Side-chain requirements of a minibinder against Staphostatin B

The site on Staphostatin B poses a mixed chemical problem. Its strands and loops place aliphatic side chains among hydroxyls, amides and charges of both signs, so a binder has to cover nonpolar surface while compensating polar groups for the water they lose. All structures here are computer models, and the effects on binding are predicted from them rather than measured.

Target sequence: MYQLQFINLVYDTTKLTHLEQTNINLFIGNWSNHQLQKSICIRHGDDTSHNQYHILFIDTAHQRIKFSSIDNEEIIYILDYDDTQHILMQTSSKQGIGTSRPIVYERLV

Starting binder, 79 residues: MTLKDLFYLYPLPPAEEIEKMTEEQLKQEYDFNVLAAKEEFKQMGLEEDPKAQKEFEQYLKELEKRYKRILKEMRRKRQ

Predicted starting complex, target first:
Amino acid sequence: MYQLQFINLVYDTTKLTHLEQTNINLFIGNWSNHQLQKSICIRHGDDTSHNQYHILFIDTAHQRIKFSSIDNEEIIYILDYDDTQHILMQTSSKQGIGTSRPIVYERLV
Amino acid sequence: MTLKDLFYLYPLPPAEEIEKMTEEQLKQEYDFNVLAAKEEFKQMGLEEDPKAQKEFEQYLKELEKRYKRILKEMRRKRQ
């Protein structure tokens, strides 16, 4: 049985360029890693959503976003876009000293 | 996700990195691994499963044991 993590991304659209918004949209969807039997569901959220994550940084040049859970700001999640079918996710400490190995997630239809 | 997967995903530093680290840096990596594993366990919704909780406690104990072994060896080599 796959374990599912919900990620509802919260950000202020009035403060983002069109390119930044497009960069966030790359990650929206359902993704899974078969080896870990884990899935993630990444969606647009707001301040009424459960499982809220605040976007901390958008790197449009590298198709990367960084965000943290509102419930645990000491863990930074980093998503990298590889192609339409693959993204990579890592976690890091707020100060960047500890970093996980990357998990490759495949897009689910 | 299993406890074996947590050791893979959040490894303590290998020996060649240890030689270049301070004790404080090693503790910070250990603390990150504990924090990240607890958050992973919570995100998986396993906190209400007594069997999963017992296995997670075993993971935390083994992680601490590995950290202490590395710390002891680090101190021995630097005397």
């Amino acid at each position: 049985m796959y374990q599912l993590q919900f990620i509802n991304l919260v950000y202020d659209t009035t403060k983002l360029t069109h390119l930044e918004q497009t960069n966030i949209n790359l990650f929206i969807g359902n993704w899974s890693n078969h080896q870990l039997q884990k899935s993630i569901c990444i969606r647009h959220g707001d301040d009424t959503s459960h499982n809220q994550y605040h976007i901390l940084f958008i790197d449009t040049a590298h198709q990367r976003i960084k965000f943290s859970s509102i419930d645990n700001e000491e863990i930074i999640y980093i998503l990298d876009y590889d192609d339409t079918q693959h993204i990579l996710m890592q976690t890091s400490s707020k100060q960047g000293i500890g970093t996980s190995r990357p998990i490759v997630y495949e897009r689910l239809v | 996700m299993t406890l074996k997967d947590l050791f893979y995903l959040y490894p303590l530093p290998p020996a060649e990195e240890i030689e270049k680290m301070t004790e404080e840096q090693l503790k910070q990596e250990y603390d990150f691994n504990v924090l990240a594993a607890k958050e992973e366990f919570k995100q998986m919704g396993l906190e209400e499963d007594p069997k999963a909780q017992k296995e997670f406690e075993q993971y935390l104990k083994e992680l601490e044991k590995r950290y202490k072994r590395i710390l002891k060896e680090m101190r021995r080599k630097r005397q």

The binder meets the target through its N-terminus, helix 1, the following loop and helix 3. Each mutant is compared with the parent sequence, meaning the best design up to that point.

The mutations Q25E and N33L are together predicted to be harmless, with no real gain, and are not kept. In helix 3, binder E25 rests against target I97, which the glutamine only grazed, while position 33 makes no lasting contact as either residue. Elsewhere, binder E40 gains a hydrogen bond to target Q3 and binder Y10 loses one to target T91, changes that may offset each other.

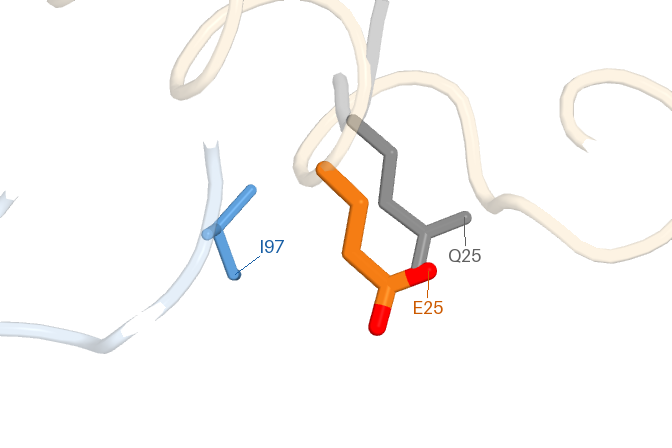
Binder mutation Q25E, with the old side chain in gray, the new one in orange and target I97 in blue. The close-ups each come from a single predicted structure, whose polar contacts are dashed; the discussion ignores those that don't recur across predictions.

Combining M1S with A36F is predicted to be very harmful. In the parent sequence, binder M1 lies against target L36 and forms a backbone hydrogen bond with it, while binder A36 in helix 3 just reaches target I75. The mutant cannot be placed reliably on the target. Loss of the methionine's nonpolar surface or crowding by the phenyl ring could be responsible.

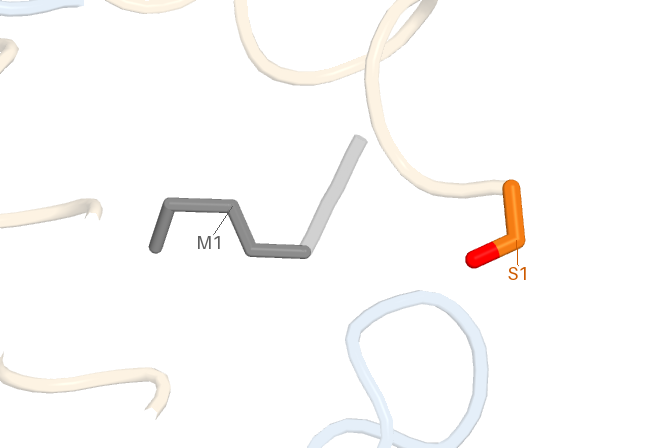
M1S, with the old binder laid onto the new pose and no target residue near enough to draw.

The triple mutant D5E, P11E, E29T is predicted to be helpful and becomes the parent sequence. Binder P11, in the loop, only leaned on target R101, whereas E11 adds a salt bridge to it, and binder Y8 gains a hydrogen bond to the same arginine. Binder E5 in helix 1 keeps the aspartate's contact with target L36, and binder T29 in helix 3 skims target I97 and G98. Charge pairing is a plausible source of the gain, although this mutant does not isolate it.

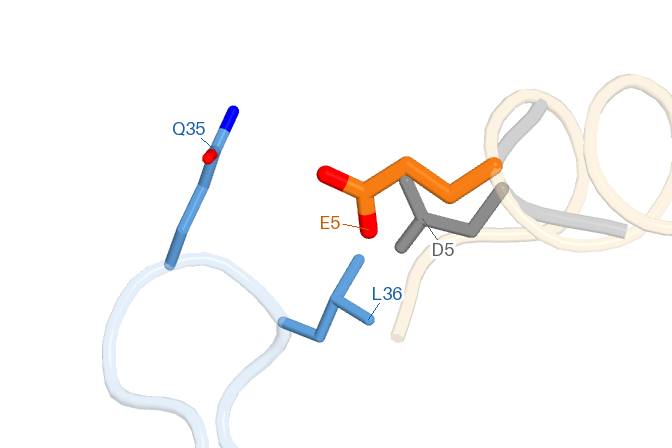
D5E beside target Q35 and L36.

A harmful effect is predicted for L9Q, F32H and M44N together. Each new side chain finds a hydrogen bond: binder Q9 with target K38, binder H32 with target T91 and the backbone from T91 to S93, and binder N44 with target Q3. However, the backbone bonds from binder M1 to target L36 and from binder Y8 to target R101 disappear. The new polar contacts may not repay these losses and the cost of shedding water.

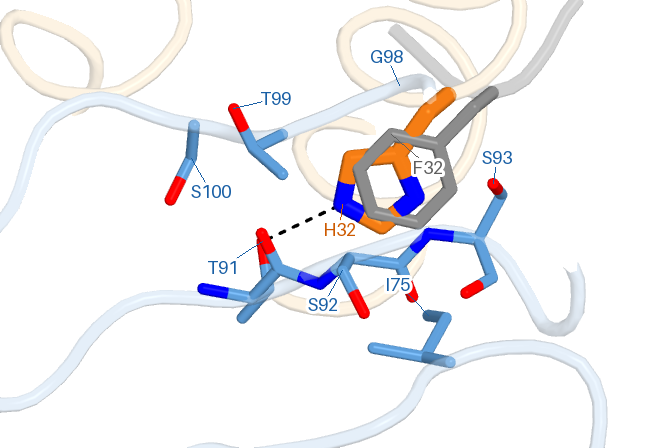
F32H among target I75, T91 to S93 and G98 to S100.

F32S with E39S is predicted to be harmless but no better, so the parent sequence stands. Binder F32 spreads across target I75, T91 to S93, G98 and T99. Serine covers much less but hydrogen-bonds to target T99 and the backbone of target S92, which may compensate. Binder S39, further along helix 3, retains little of the glutamate's contact with target I75.

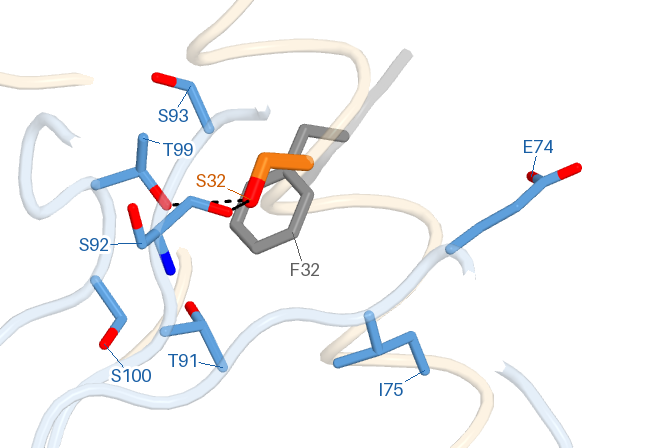
F32S with target E74, I75, T91 to S93, T99 and S100.

The pair T29A and Q43K is predicted to be slightly helpful, and both mutations are carried forward. Binder A29 brushes target I97 and G98 as the threonine did, and binder K43, also in helix 3, preserves the glutamine's hydrogen bond to target Y77. The contacts do not explain the small gain.

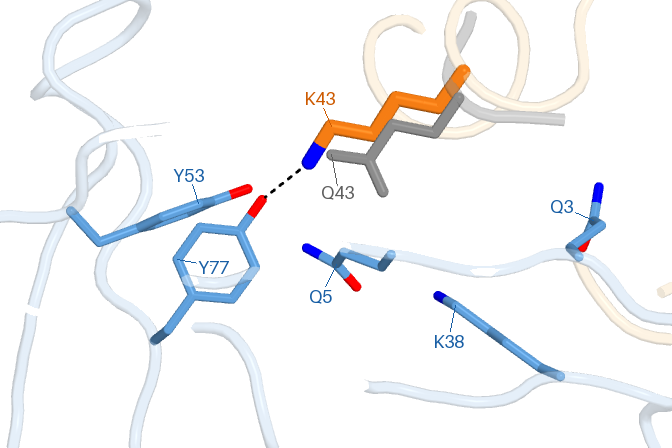
Q43K with target Q3, Q5, K38, Y53 and Y77.

Introducing Y10N, F32Q and M44V is predicted to be very harmful. No dependable binding arrangement emerges. The mutant removes the ring of binder Y10, which touched target S100 and hydrogen-bonded to target T91, along with the broad footprint of binder F32; binder M44 had little contact to lose. Since position 32 accepted serine earlier, the loss of Y10, or of both rings at once, is a likelier cause than the loss of F32 alone.

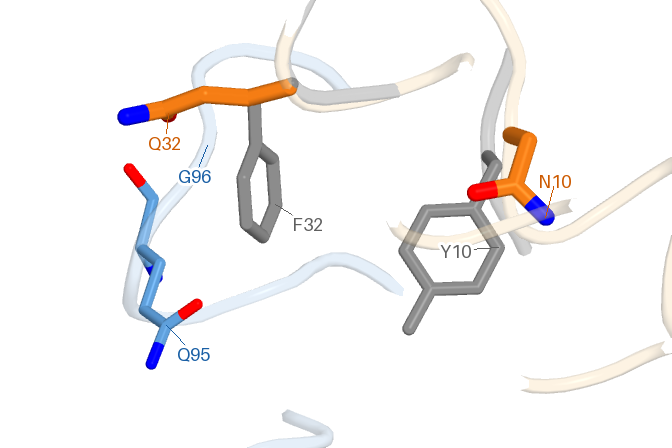
F32Q and Y10N near target Q95 and G96, with the old binder laid onto the new pose.

For M1Y with Y8Q, the predicted effect is very harmful. In the parent sequence, binder M1 holds target L36, while binder Y8 in helix 1 lies along target R101 and hydrogen-bonds to it through both backbone and side chain. The mutant's position on the target is uncertain, and the damage could come from either mutation.

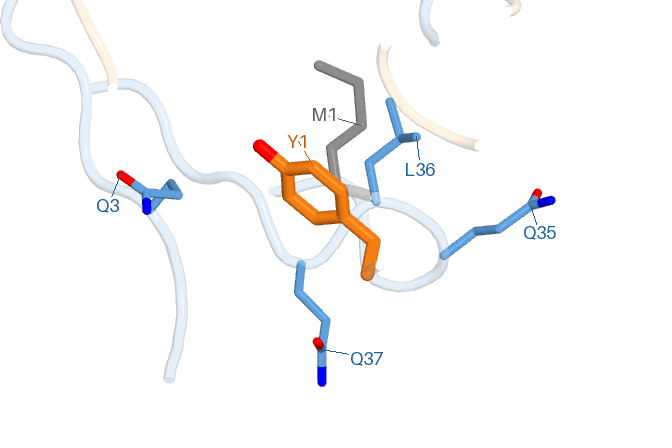
M1Y near target Q3, Q35, L36 and Q37.

The mutant carrying E5D and E11G is predicted to be harmful. Binder D5 still meets target L36, but binder G11 has no side chain to pair with target R101. The salt bridge goes, as do the hydrogen bonds from the side chain of binder Y8 to target R101 and from binder Y10 to target T91. This supports a role for the acid at position 11, though glycine may also loosen the loop and position 5 again changes alongside it.

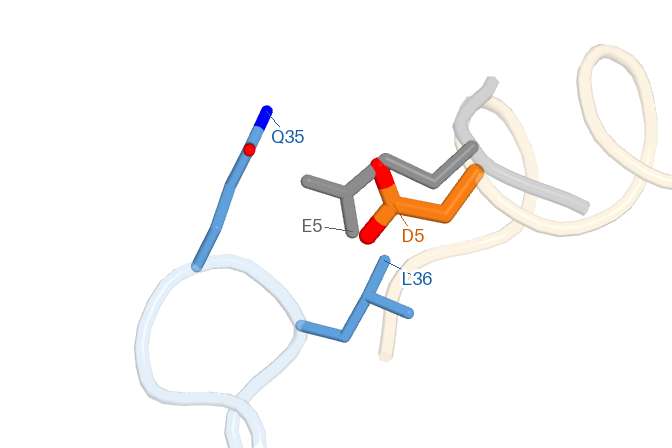
E5D beside target Q35 and L36.

Together, Q28K, K43Q and E57R are predicted to be very harmful. Binder K28 largely gives up the glutamine's contact with target I97, binder Q43 trades a hydrogen bond to target Y77 for one to target K38, and binder position 57 in helix 4 stays off the interface. Binder Y8 and L9 also lose their backbone bonds to target R101. That disruption may matter most, but it cannot be traced to one mutation.

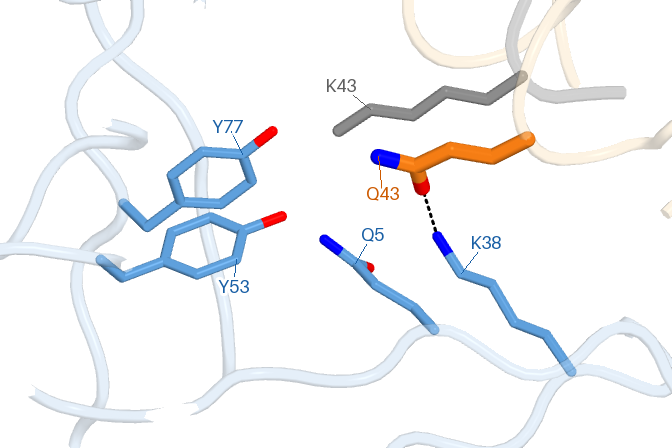
K43Q with target Q5, K38, Y53 and Y77.

On the current parent sequence, Q25E and N33L are predicted to be slightly helpful and are kept. Binder position 25 contacts target I97 before and after, and position 33 remains at the fringe of target T99. Binder Y10 loses its hydrogen bond to target T91, so the contacts offer no reason for the gain. Leucine may suit helix 3 better than asparagine, but the pair's earlier neutral result suggests that any benefit depends on the surrounding sequence.

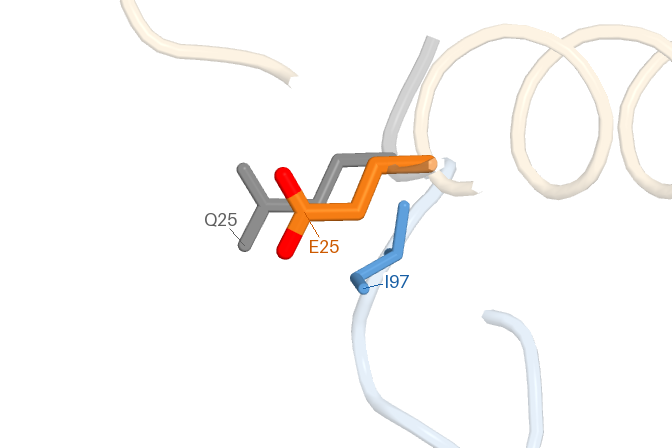
Q25E next to target I97.

Pairing L9Q with K43Q is predicted to be harmful. Binder Q9 keeps the backbone bond to target R101 and the contact with target I103, but no longer lies against the arginine, and the salt bridge from binder E11 is lost. Binder Q43 hydrogen-bonds to target Q5 as well as Y77. Both mutants containing L9Q also loosen the hold on target L36, which suggests that leucine helps seat helix 1, although neither tests it alone.

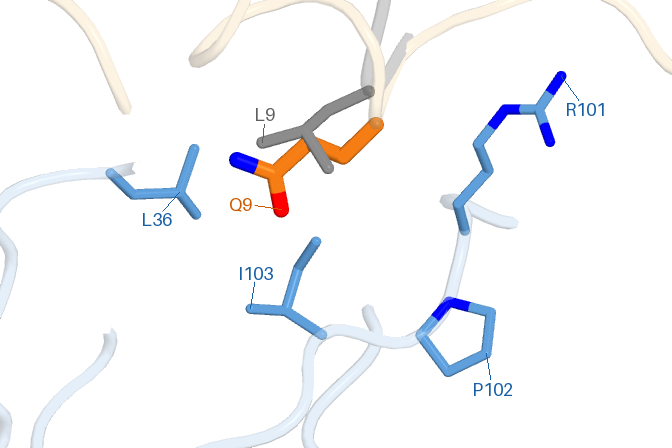
L9Q with target L36, R101, P102 and I103.

The double mutant Y10S, Q28S is predicted to be very harmful. It shortens the binder side chains that met target S100 and I97, respectively, and yields no trustworthy model of the complex. The parent sequence already lacks the hydrogen bond from binder Y10 to target T91, so any contribution from the tyrosine probably comes from its ring.

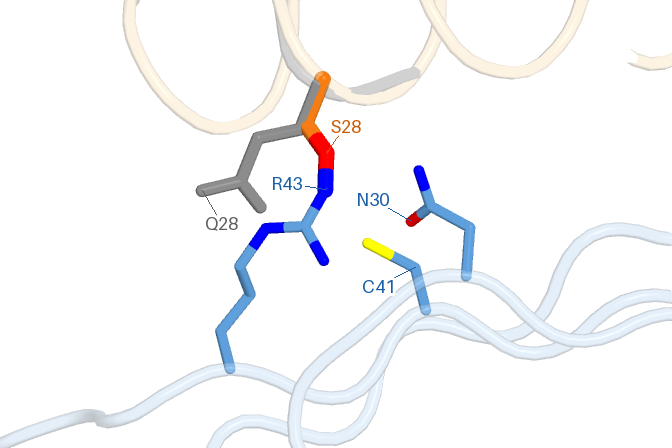
Q28S near target N30, C41 and R43, with the old binder laid onto the new pose.

A very harmful effect is predicted when Y8A, Q28K and A36F are combined. The mutations remove the binder ring that lay on target R101, alter the side chain facing target I97, and add bulk close to target I75 and T91. The binding geometry is unresolved, so the causes cannot be separated. All three positions also changed in earlier mutants with large predicted losses.

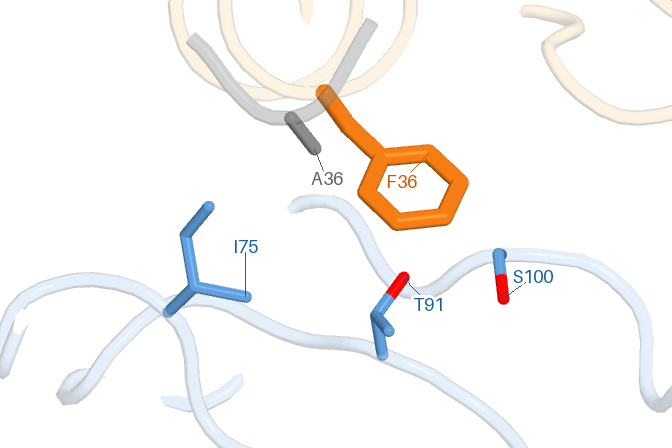
A36F with target I75, T91 and S100.

The best design carries D5E, P11E, Q25E, E29A (by way of T29), N33L and Q43K. It is predicted to be far better than the starting binder, and its interface is modelled with confidence.

Final sequence: MTLKELFYLYELPPAEEIEKMTEEELKQAYDFLVLAAKEEFKKMGLEEDPKAQKEFEQYLKELEKRYKRILKEMRRKRQ

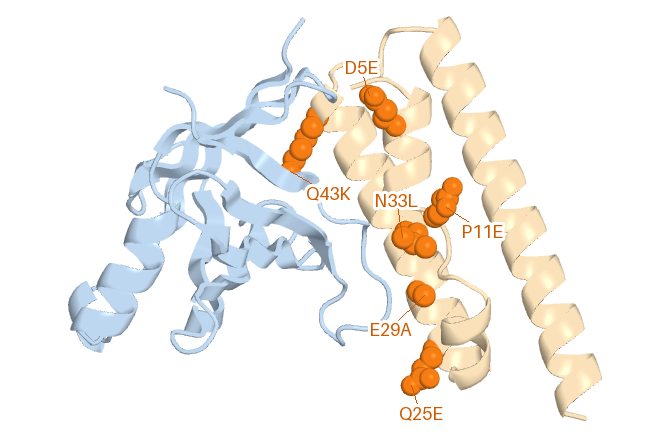
The final complex, with the target in pale blue, the binder in pale orange and side chains that differ from the start as orange spheres.

The predictions favor a binder that surrounds target R101, with tyrosine at binder position 8, leucine at 9 and glutamate at 11 supplying backbone hydrogen bonds, nonpolar cover and an opposite charge. They also favor an aromatic ring at binder position 10 against target S100, and binder M1 and E5 against target L36. Along helix 3, the preferred design sets E25, Q28 and A29 against target I97, L35 and E39 against target I75, E40 opposite target K38, and K43 within hydrogen-bonding reach of target Y77. Binder F32 covers a wide patch, though serine is tolerated there in the company of E39S.

Because the mutations come in groups, the cautions are inferences. The predictions disfavor removing the rings at binder positions 8 and 10, replacing M1 or Q28, making position 9 polar, dropping the acid at 11, and enlarging A36 to phenylalanine. Added hydrogen bonds do not ensure better predicted binding, particularly when the contacts around target L36 and R101 are disturbed.